# Designing a nanobody against a DUF1428 family protein

The target, a DUF1428 family protein from Erythrobacteraceae: MYVNGFIVPVPADKKDVYREVAEKYWPIARDYGCTGHVEAWEVDVKDGKHTDFRRAVDIQEGEKVVFSWMLWPDKSTADAAHEKIMQDERMKTGFGAEDGSDMPFDGRRMVIGGFETILDEKA

The starting nanobody, numbered sequentially along its chain: QVQLQESGGGLVQAGGSLRLSCAASGSIRAFFFTGWYRQAPGKQREFVAISSGGTTDYAGSVKGRFTISRDNAKNTVYLQMNSLEPEDTAVYYCNVGFMLYEYWGQGTQVTVSA

Backbone model:
């Protein structure tokens, strides 16, 4: 199982817009093989002694941390899906917030990575 | 794939102005960021300007002279370059990002004569 992990700095007043955009993306990614999507809003994010979630994204006043991930069967499926997703009509026409605004976060400060699952336990 | 085509480069005298355009093959609102980089002969590619989440940032050497903007209806990103100096001579590249992926244009030449 391959995990795309994200830490995203989102203005607190754009939480609903952020969720809206994520909801629009999920069915597209699912159609090309994405098996899970979670967006988690900051509740109790601690200040670390050396680093932490907030410092990782250079959090600004009025922003909250989103911790999110998307699951794929493997990296090759995720990479192939990305190419098809960018050609999908839902991405090419009208993708984004309904009010026409830009992405509701500073993409420069977003932390992104790809991870191989080394342990997967469920209750 | 996402295709980016820069235009608007050329030869200009110092103190002059140019506006670069970057036409995208899809909705630029979908991108997490849009930006401009440049590469002078014999130098590394360097950051010029970026727009993300309604905010903008610039390299110190161009701040106050260059402005990044966009027209979502035309799926086009712009770089307005004013008060051009010979040191601004470079190939300028459009750059956009989505998720883990970045896309680059082929570049447009800007030459500023003394």
């Amino acid at each position: 199982m391959y995990v795309n992990g994200f830490i995203v700095p989102v203005p607190a007043d754009k939480k609903d817009v952020y969720r809206e955009v994520a909801e629009k993306y999920w069915p597209i990614a699912r159609d090309y093989g994405c098996t899970g999507h979670v967006e988690a809003w900051e509740v109790d994010v601690k200040d670390g002694k050396h680093t932490d979630f907030r410092r990782a994204v250079d959090i600004q006043e009025g922003e909250k941390v989103v911790f999110s991930w998307m699951l794929w069967p493997d990296k090759s499926t995720a990479d192939a899906a990305h190419e098809k997703i960018m050609q999908d009509e839902r991405m090419k026409t009208g993708f984004g917030a309904e009010d026409g605004s830009d992405m509701p976060f500073d993409g420069r400060r977003m932390v992104i990575g790809g991870f191989e699952t080394i342990l997967d336990e469920k209750a | 794939q996402v295709q980016l085509q820069e235009s608007g480069g050329g030869l200009v005298q110092a103190g002059g102005s140019l506006r670069l355009s970057c036409a995208a093959s899809g909705s630029i609102r979908a991108f997490f960021f849009t930006g401009w980089y440049r590469q002078a002969p014999g130098k590394q590619r360097e950051f010029v300007a970026i727009s993300s989440g309604g905010t903008t940032d610039y390299a110190g050497s161009v701040k106050g002279r260059f402005t990044i903007s966009r027209d979502n209806a035309k799926n086009t990103v712009y770089l307005q370059m004013n008060s051009l100096e010979p040191e601004d001579t470079a190939v300028y590249y459009c750059n956009v990002g989505f998720m883990l992926y970045e896309y680059w244009g082929q570049g447009t030449q800007v030459t500023v004569s003394a």

All structures and effects described here are computed predictions, judged at the binding interface, rather than measurements.

## CDR1 and the target's loops

If proline is introduced in place of the binder's Arg29, predicted binding falls sharply relative to the starting design, our baseline. The CDR1 arginine lies against target Gly96 and Gly100 and hydrogen-bonds to the backbone of Ala97 and Gly100. Proline cannot donate hydrogen bonds and constrains its own loop, which may explain why the model cannot place this candidate reliably.

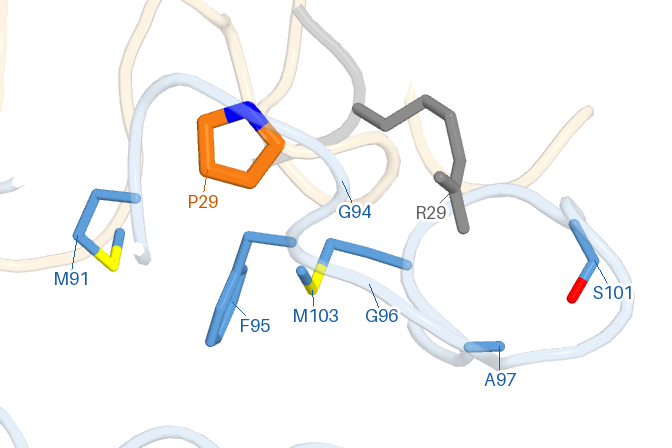
Proline in place of Arg29, overlaid on the baseline pose near target Gly96 and Ala97, with the old side chain gray, the new one orange and the target blue. The close-ups each come from a single predicted structure, whose polar contacts are dashed; only those that persist from model to model count as bonds in the text.

The next candidate carries leucine in place of Phe32 and asparagine in place of Asp57, and is predicted to underperform the baseline. Leucine keeps target Phe105 and Met110 but trades Met103 for Gly107. In CDR2, neutral asparagine gives up the salt bridge to target Arg108. Either change could be responsible.

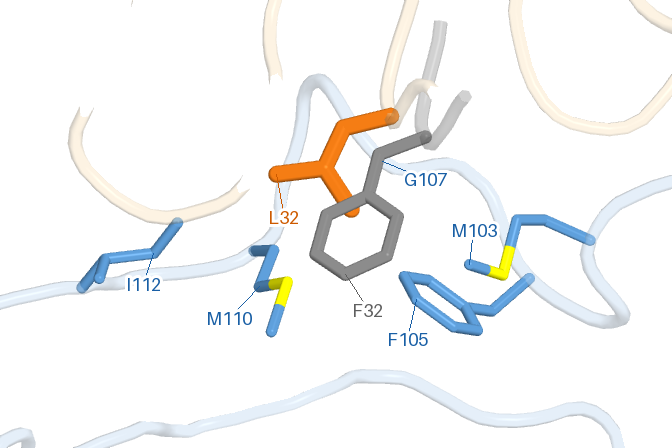
Leucine in place of Phe32, with target Met103, Phe105, Gly107 and Met110.

## CDR3 and the flanking contacts

From what the model says, methionine in place of Leu100 likely has no real effect on binding. This CDR3 leucine rests on a target strand at Ile112 and Gly113. Methionine keeps only Ile112, but a flexible, nonpolar chain of similar size appears to serve as well. Leucine stays.

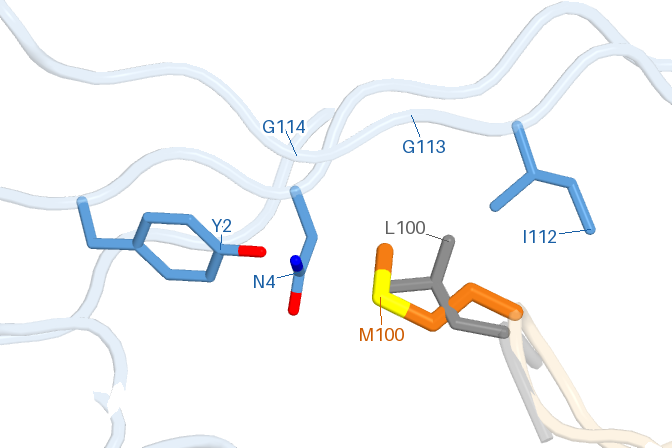
Methionine in place of Leu100, with target Ile112 and Gly113.

Next to the baseline, the candidate with histidine in place of Tyr101 is predicted to bind about equally well. The CDR3 tyrosine hydrogen-bonds to Asp79 and leans on His82 in a target helix, while histidine finds no lasting partner. New contacts elsewhere, including a bond from binder Ser27 to the target's Met91 backbone, may compensate. Tyrosine is retained.

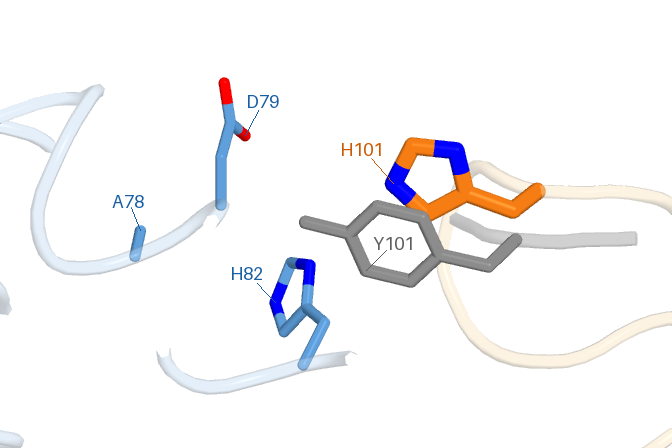
Histidine in place of Tyr101, with target Ala78, Asp79 and His82.

A candidate with glutamine in place of Ser52 and tryptophan in place of Tyr103 is set against the baseline, and its predicted binding is superior. In CDR2, glutamine exchanges serine's hydrogen bonds to target Asp106 and Gly107 for contact with Arg108. In CDR3, tyrosine's bond to target His82 gives way to a tryptophan that bonds to Glu83 and covers both Glu83 and Met86. This comparison cannot divide the credit, and both substitutions enter the baseline.

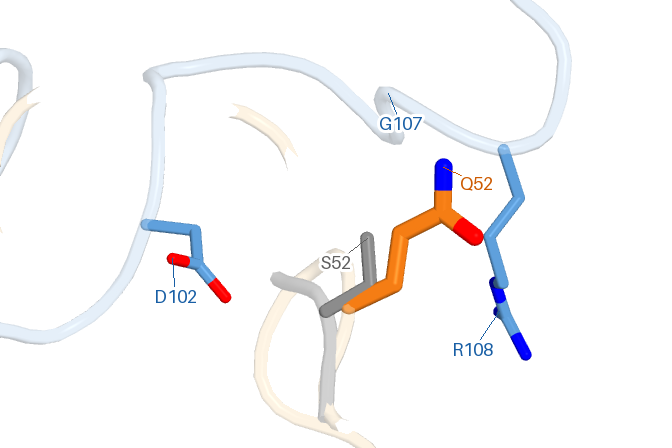
Glutamine in place of Ser52, with the binders superimposed beside target Asp102, Gly107 and Arg108.

With tyrosine in place of Leu100, the prediction is a severe impairment. The ring still reaches target Ile112 but loses Gly113, and binder Val2 parts from target Met86. A rigid aromatic group probably fits this strand less well than leucine does, so the baseline stands.

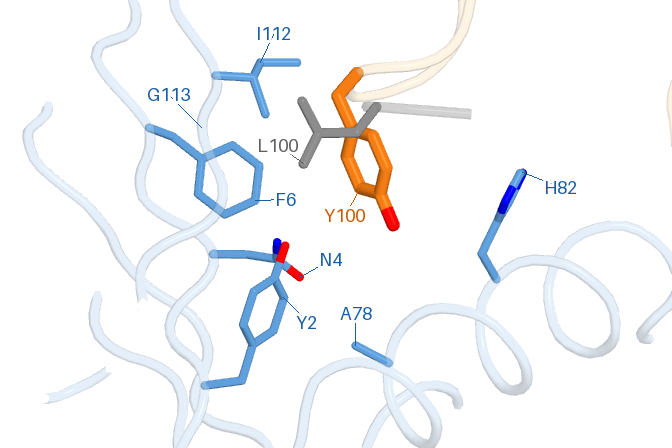
Tyrosine in place of Leu100, with target Asn4, Phe6, Ile112 and Gly113.

Carrying aspartate in place of Ser27 and phenylalanine in place of Gly54, the binder falls far short of the baseline in predicted binding. Ser27, in CDR1, hydrogen-bonds to the target backbone at Met86, Met91 and Lys92, whereas aspartate merely touches the latter two. In CDR2, phenylalanine meets target Pro104 but loses glycine's backbone bond to Asp102. Lost hydrogen bonds at either site could explain the drop.

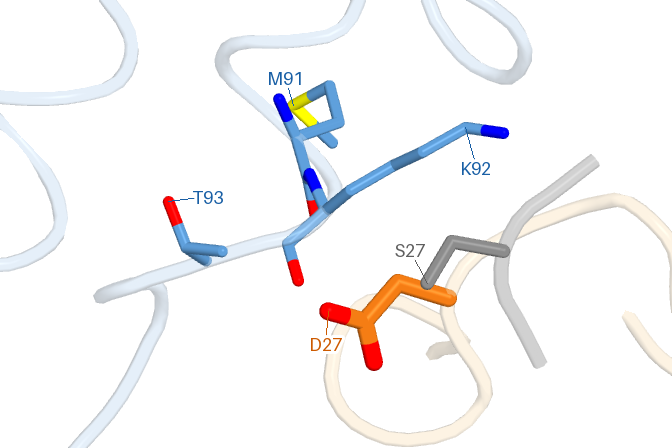
Aspartate in place of Ser27, with target Met91, Lys92 and Thr93.

## CDR3 between helices and strands

The model suggests that leucine in place of Phe98 greatly diminishes binding. The binder's phenylalanine nestles among target Tyr25, His82, Met86 and Met91, and leucine reaches only Met86. This pocket of rings and methionines appears to need a broad aromatic side chain to fill it.

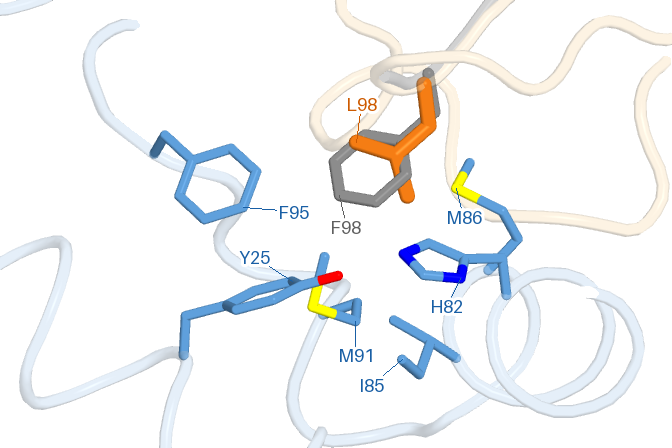
Leucine in place of Phe98, with target Tyr25, His82, Met86 and Met91.

Compared with the baseline, a binder with glutamine in place of Met99 is expected to bind about as well. Methionine touches target Phe6 and Tyr25; glutamine keeps Phe6 and swaps Tyr25 for a hydrogen bond to His82. The site seems to accept either trade, and methionine stays.

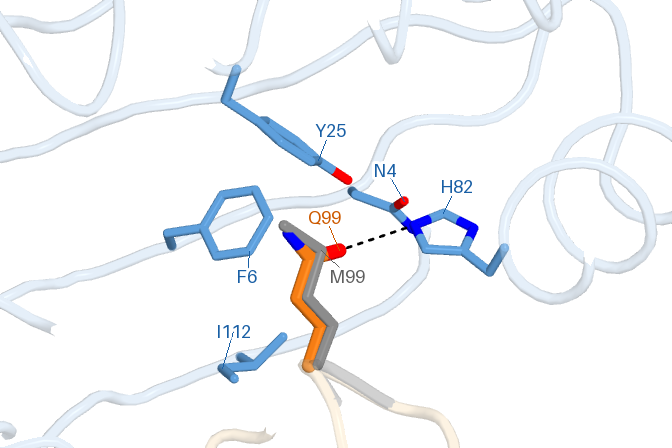
Glutamine in place of Met99, with target Phe6, Tyr25 and His82.

When glutamine in place of Leu100 and glutamate in place of Tyr101 are tested together, computed binding is far inferior. Glutamine preserves contact with target Ile112 and Gly113, though it brings a polar amide to a nonpolar spot. Glutamate loses tyrosine's hold on target Asp79 and His82, and may be repelled by Asp79 and Glu83. The pairing leaves the cause open.

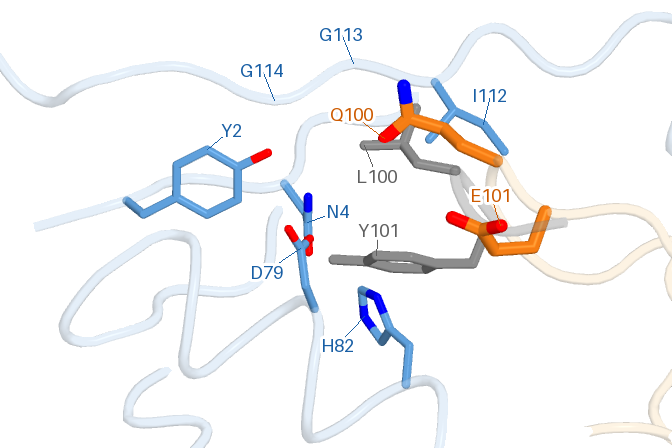
Glutamine in place of Leu100 and glutamate in place of Tyr101, with target Asp79, His82, Ile112 and Gly113.

## The nonpolar stretch of CDR1

If tyrosine goes in place of Phe32, binding is predicted to suffer greatly. In the current baseline, phenylalanine lies against target Met103 and Met110. Tyrosine keeps only Met110, and binder Arg29 lets go of target Thr93. The added hydroxyl gains no bond to the target and may be hard to accommodate beside the methionines.

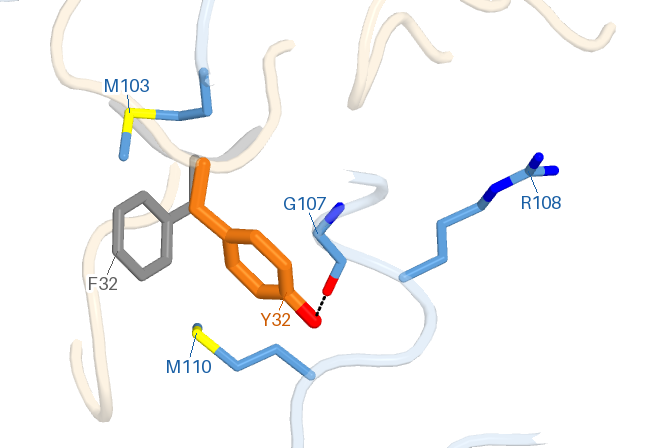
Tyrosine in place of Phe32, with target Met103 and Met110.

Here the binder carries tryptophan in place of Phe31 and leucine in place of Tyr101, and roughly matches the baseline in predicted binding. Tryptophan leaves target Met86 and only grazes Phe95 and Ala97. Leucine lies along target Asp79, His82 and Glu83 without tyrosine's hydrogen bond. The whole binder also shifts, so gains and losses may cancel. Neither substitution is kept.

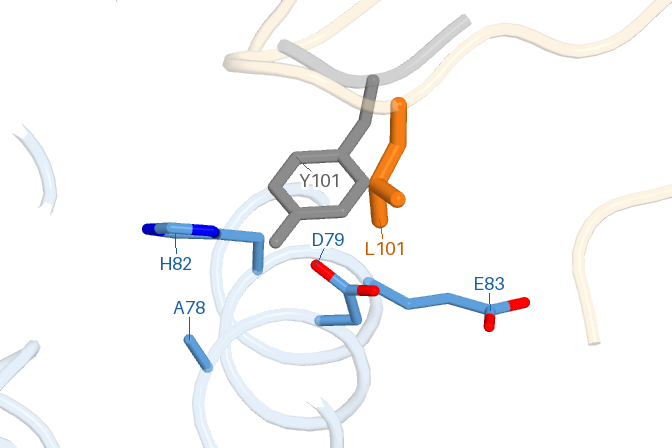
Leucine in place of Tyr101, with target Asp79, His82 and Glu83.

According to the model, tyrosine in place of Ala30 likely weakens binding a great deal. It keeps alanine's contacts with target Met91 and Phe95 and adds a bond to the Phe95 backbone. However, binder Arg29 loses target Thr93, and binder Phe98 loses target Met91. The bulky ring seems to win its contact at its neighbors' expense.

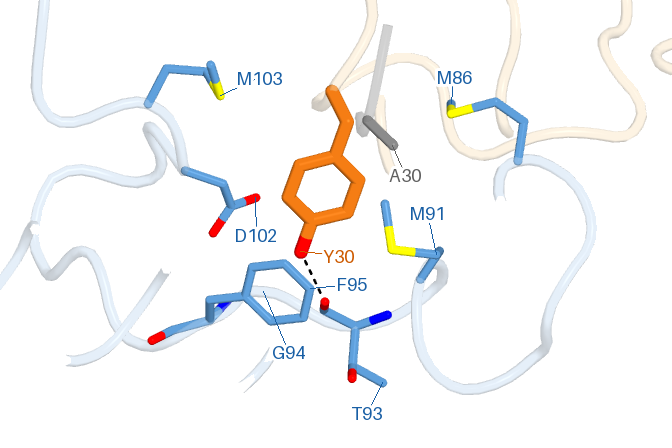
Tyrosine in place of Ala30, with target Met91, Thr93 and Phe95.

## Side chains of CDR3 and CDR2

Next to the baseline, the candidate with tyrosine in place of Trp103 is predicted to bind much worse. Tyrosine only brushes target Glu83, losing both the hydrogen bond there and the contact with Met86. Because this restores the original residue while keeping Gln52, it isolates the tryptophan and suggests that its large indole ring drove the earlier gain.

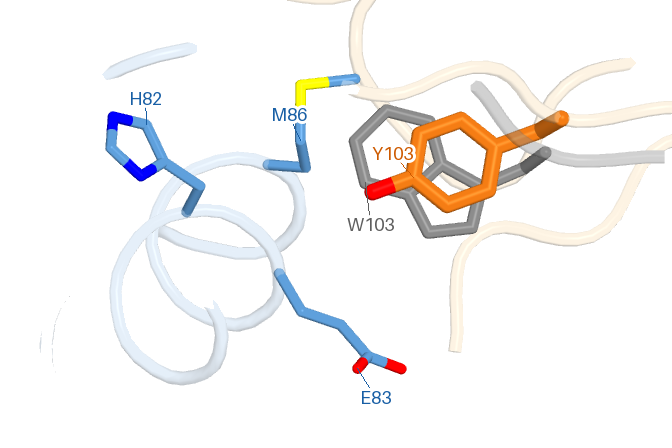
Tyrosine in place of Trp103, with target His82, Glu83 and Met86.

Phenylalanine in place of Leu100 is weighed against the baseline, and its modelled binding is far inferior. The ring abandons target Ile112 and Gly113 for Phe6, Tyr25, His37, Glu39 and Met70. The binder shifts, and its Ser27 and Arg29 lose bonds to the target backbone. As with tyrosine, an aromatic ring seems ill suited to leucine's place, despite the new neighbors it finds.

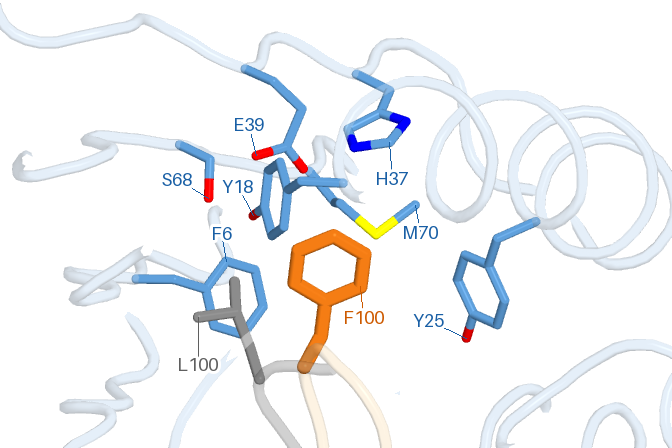
Phenylalanine in place of Leu100, with the binders superimposed beside target Phe6, Tyr25, His37, Glu39 and Met70.

Should tyrosine be put in place of Phe98, the predicted verdict is impairment. It hydrogen-bonds to target Tyr25 and retains His82 and Met86, but loses Met91. Keeping a ring appears less costly than shrinking to leucine, yet the pocket seems to prefer one without a hydroxyl.

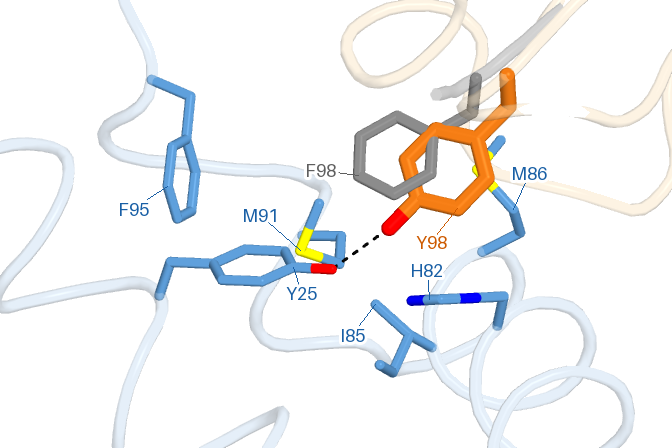
Tyrosine in place of Phe98, with target Tyr25, His82, Met86 and Met91.

A binder carrying glutamate in place of Leu100 is predicted to underperform the baseline by a wide margin. Glutamate bonds to target Asn4 but leaves Ile112 and Gly113, while binder Trp103 loses target Glu83 and Met86. The charge probably suits this nonpolar patch poorly, and the disturbance appears to spread along CDR3.

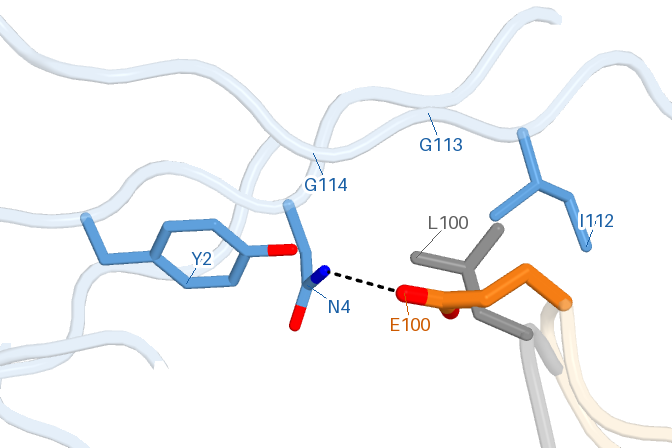
Glutamate in place of Leu100, with target Asn4, Ile112 and Gly113.

From what the model says, glutamine in place of Gly53 likely enhances binding. This CDR2 glycine offers only a backbone bond to target Asp102. Glutamine instead reaches target Gly100, Met103 and Asp106 and hydrogen-bonds to the backbone of Phe105 and Gly107. Binder Gly54 and framework Arg70 also gain backbone partners at target Asp99 and Glu98, respectively. A long, neutral amide seems well matched to this loop's exposed backbone, and the substitution is kept.

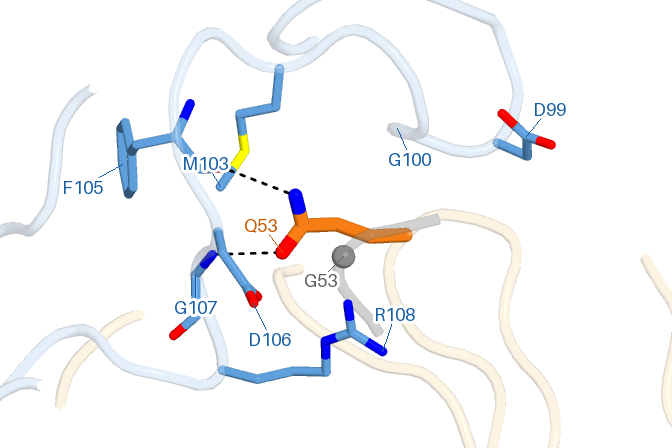
Glutamine in place of Gly53, with target Gly100, Met103, Phe105, Asp106 and Gly107.

## The interface as a whole

The best design has glutamine in place of both Ser52 and Gly53, and tryptophan in place of Tyr103. It is predicted to bind far better than the starting nanobody, and its interface is modelled with confidence.

Its sequence: QVQLQESGGGLVQAGGSLRLSCAASGSIRAFFFTGWYRQAPGKQREFVAISQQGTTDYAGSVKGRFTISRDNAKNTVYLQMNSLEPEDTAVYYCNVGFMLYEWWGQGTQVTVSA

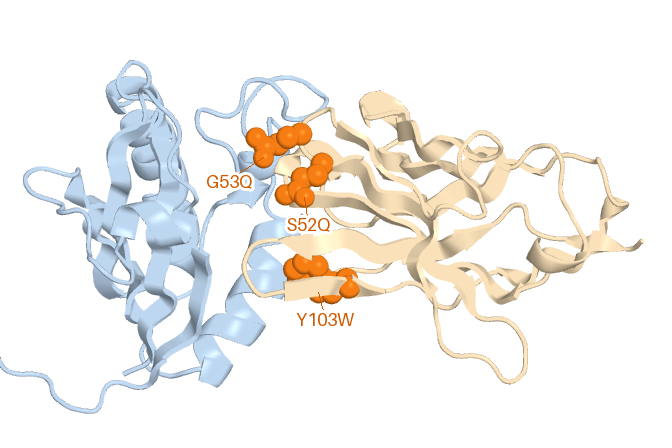
The final complex, with the target pale blue, the binder pale orange and the substituted side chains as orange spheres.

Against this target, the predictions favor a CDR3 with phenylalanine at 98, filling the pocket of target Tyr25, His82, Met86 and Met91, and tryptophan at 103, covering target Glu83 and Met86. Binder position 100 does best with leucine or methionine against target Ile112. Positions 99 and 101 are more forgiving, accepting glutamine and histidine, respectively.

Along the target's loops, the predictions favor backbone hydrogen bonding from binder Arg29 and Gln53, and probably Ser27, together with a small residue at 30 and phenylalanine at 32. They argue against proline at 29, a bulky ring at 30, added hydroxyls at 32 or 98, smaller side chains at 98 or 103, and aromatic or acidic residues at 100. A new contact appears worthwhile only when the surrounding interface can accommodate it.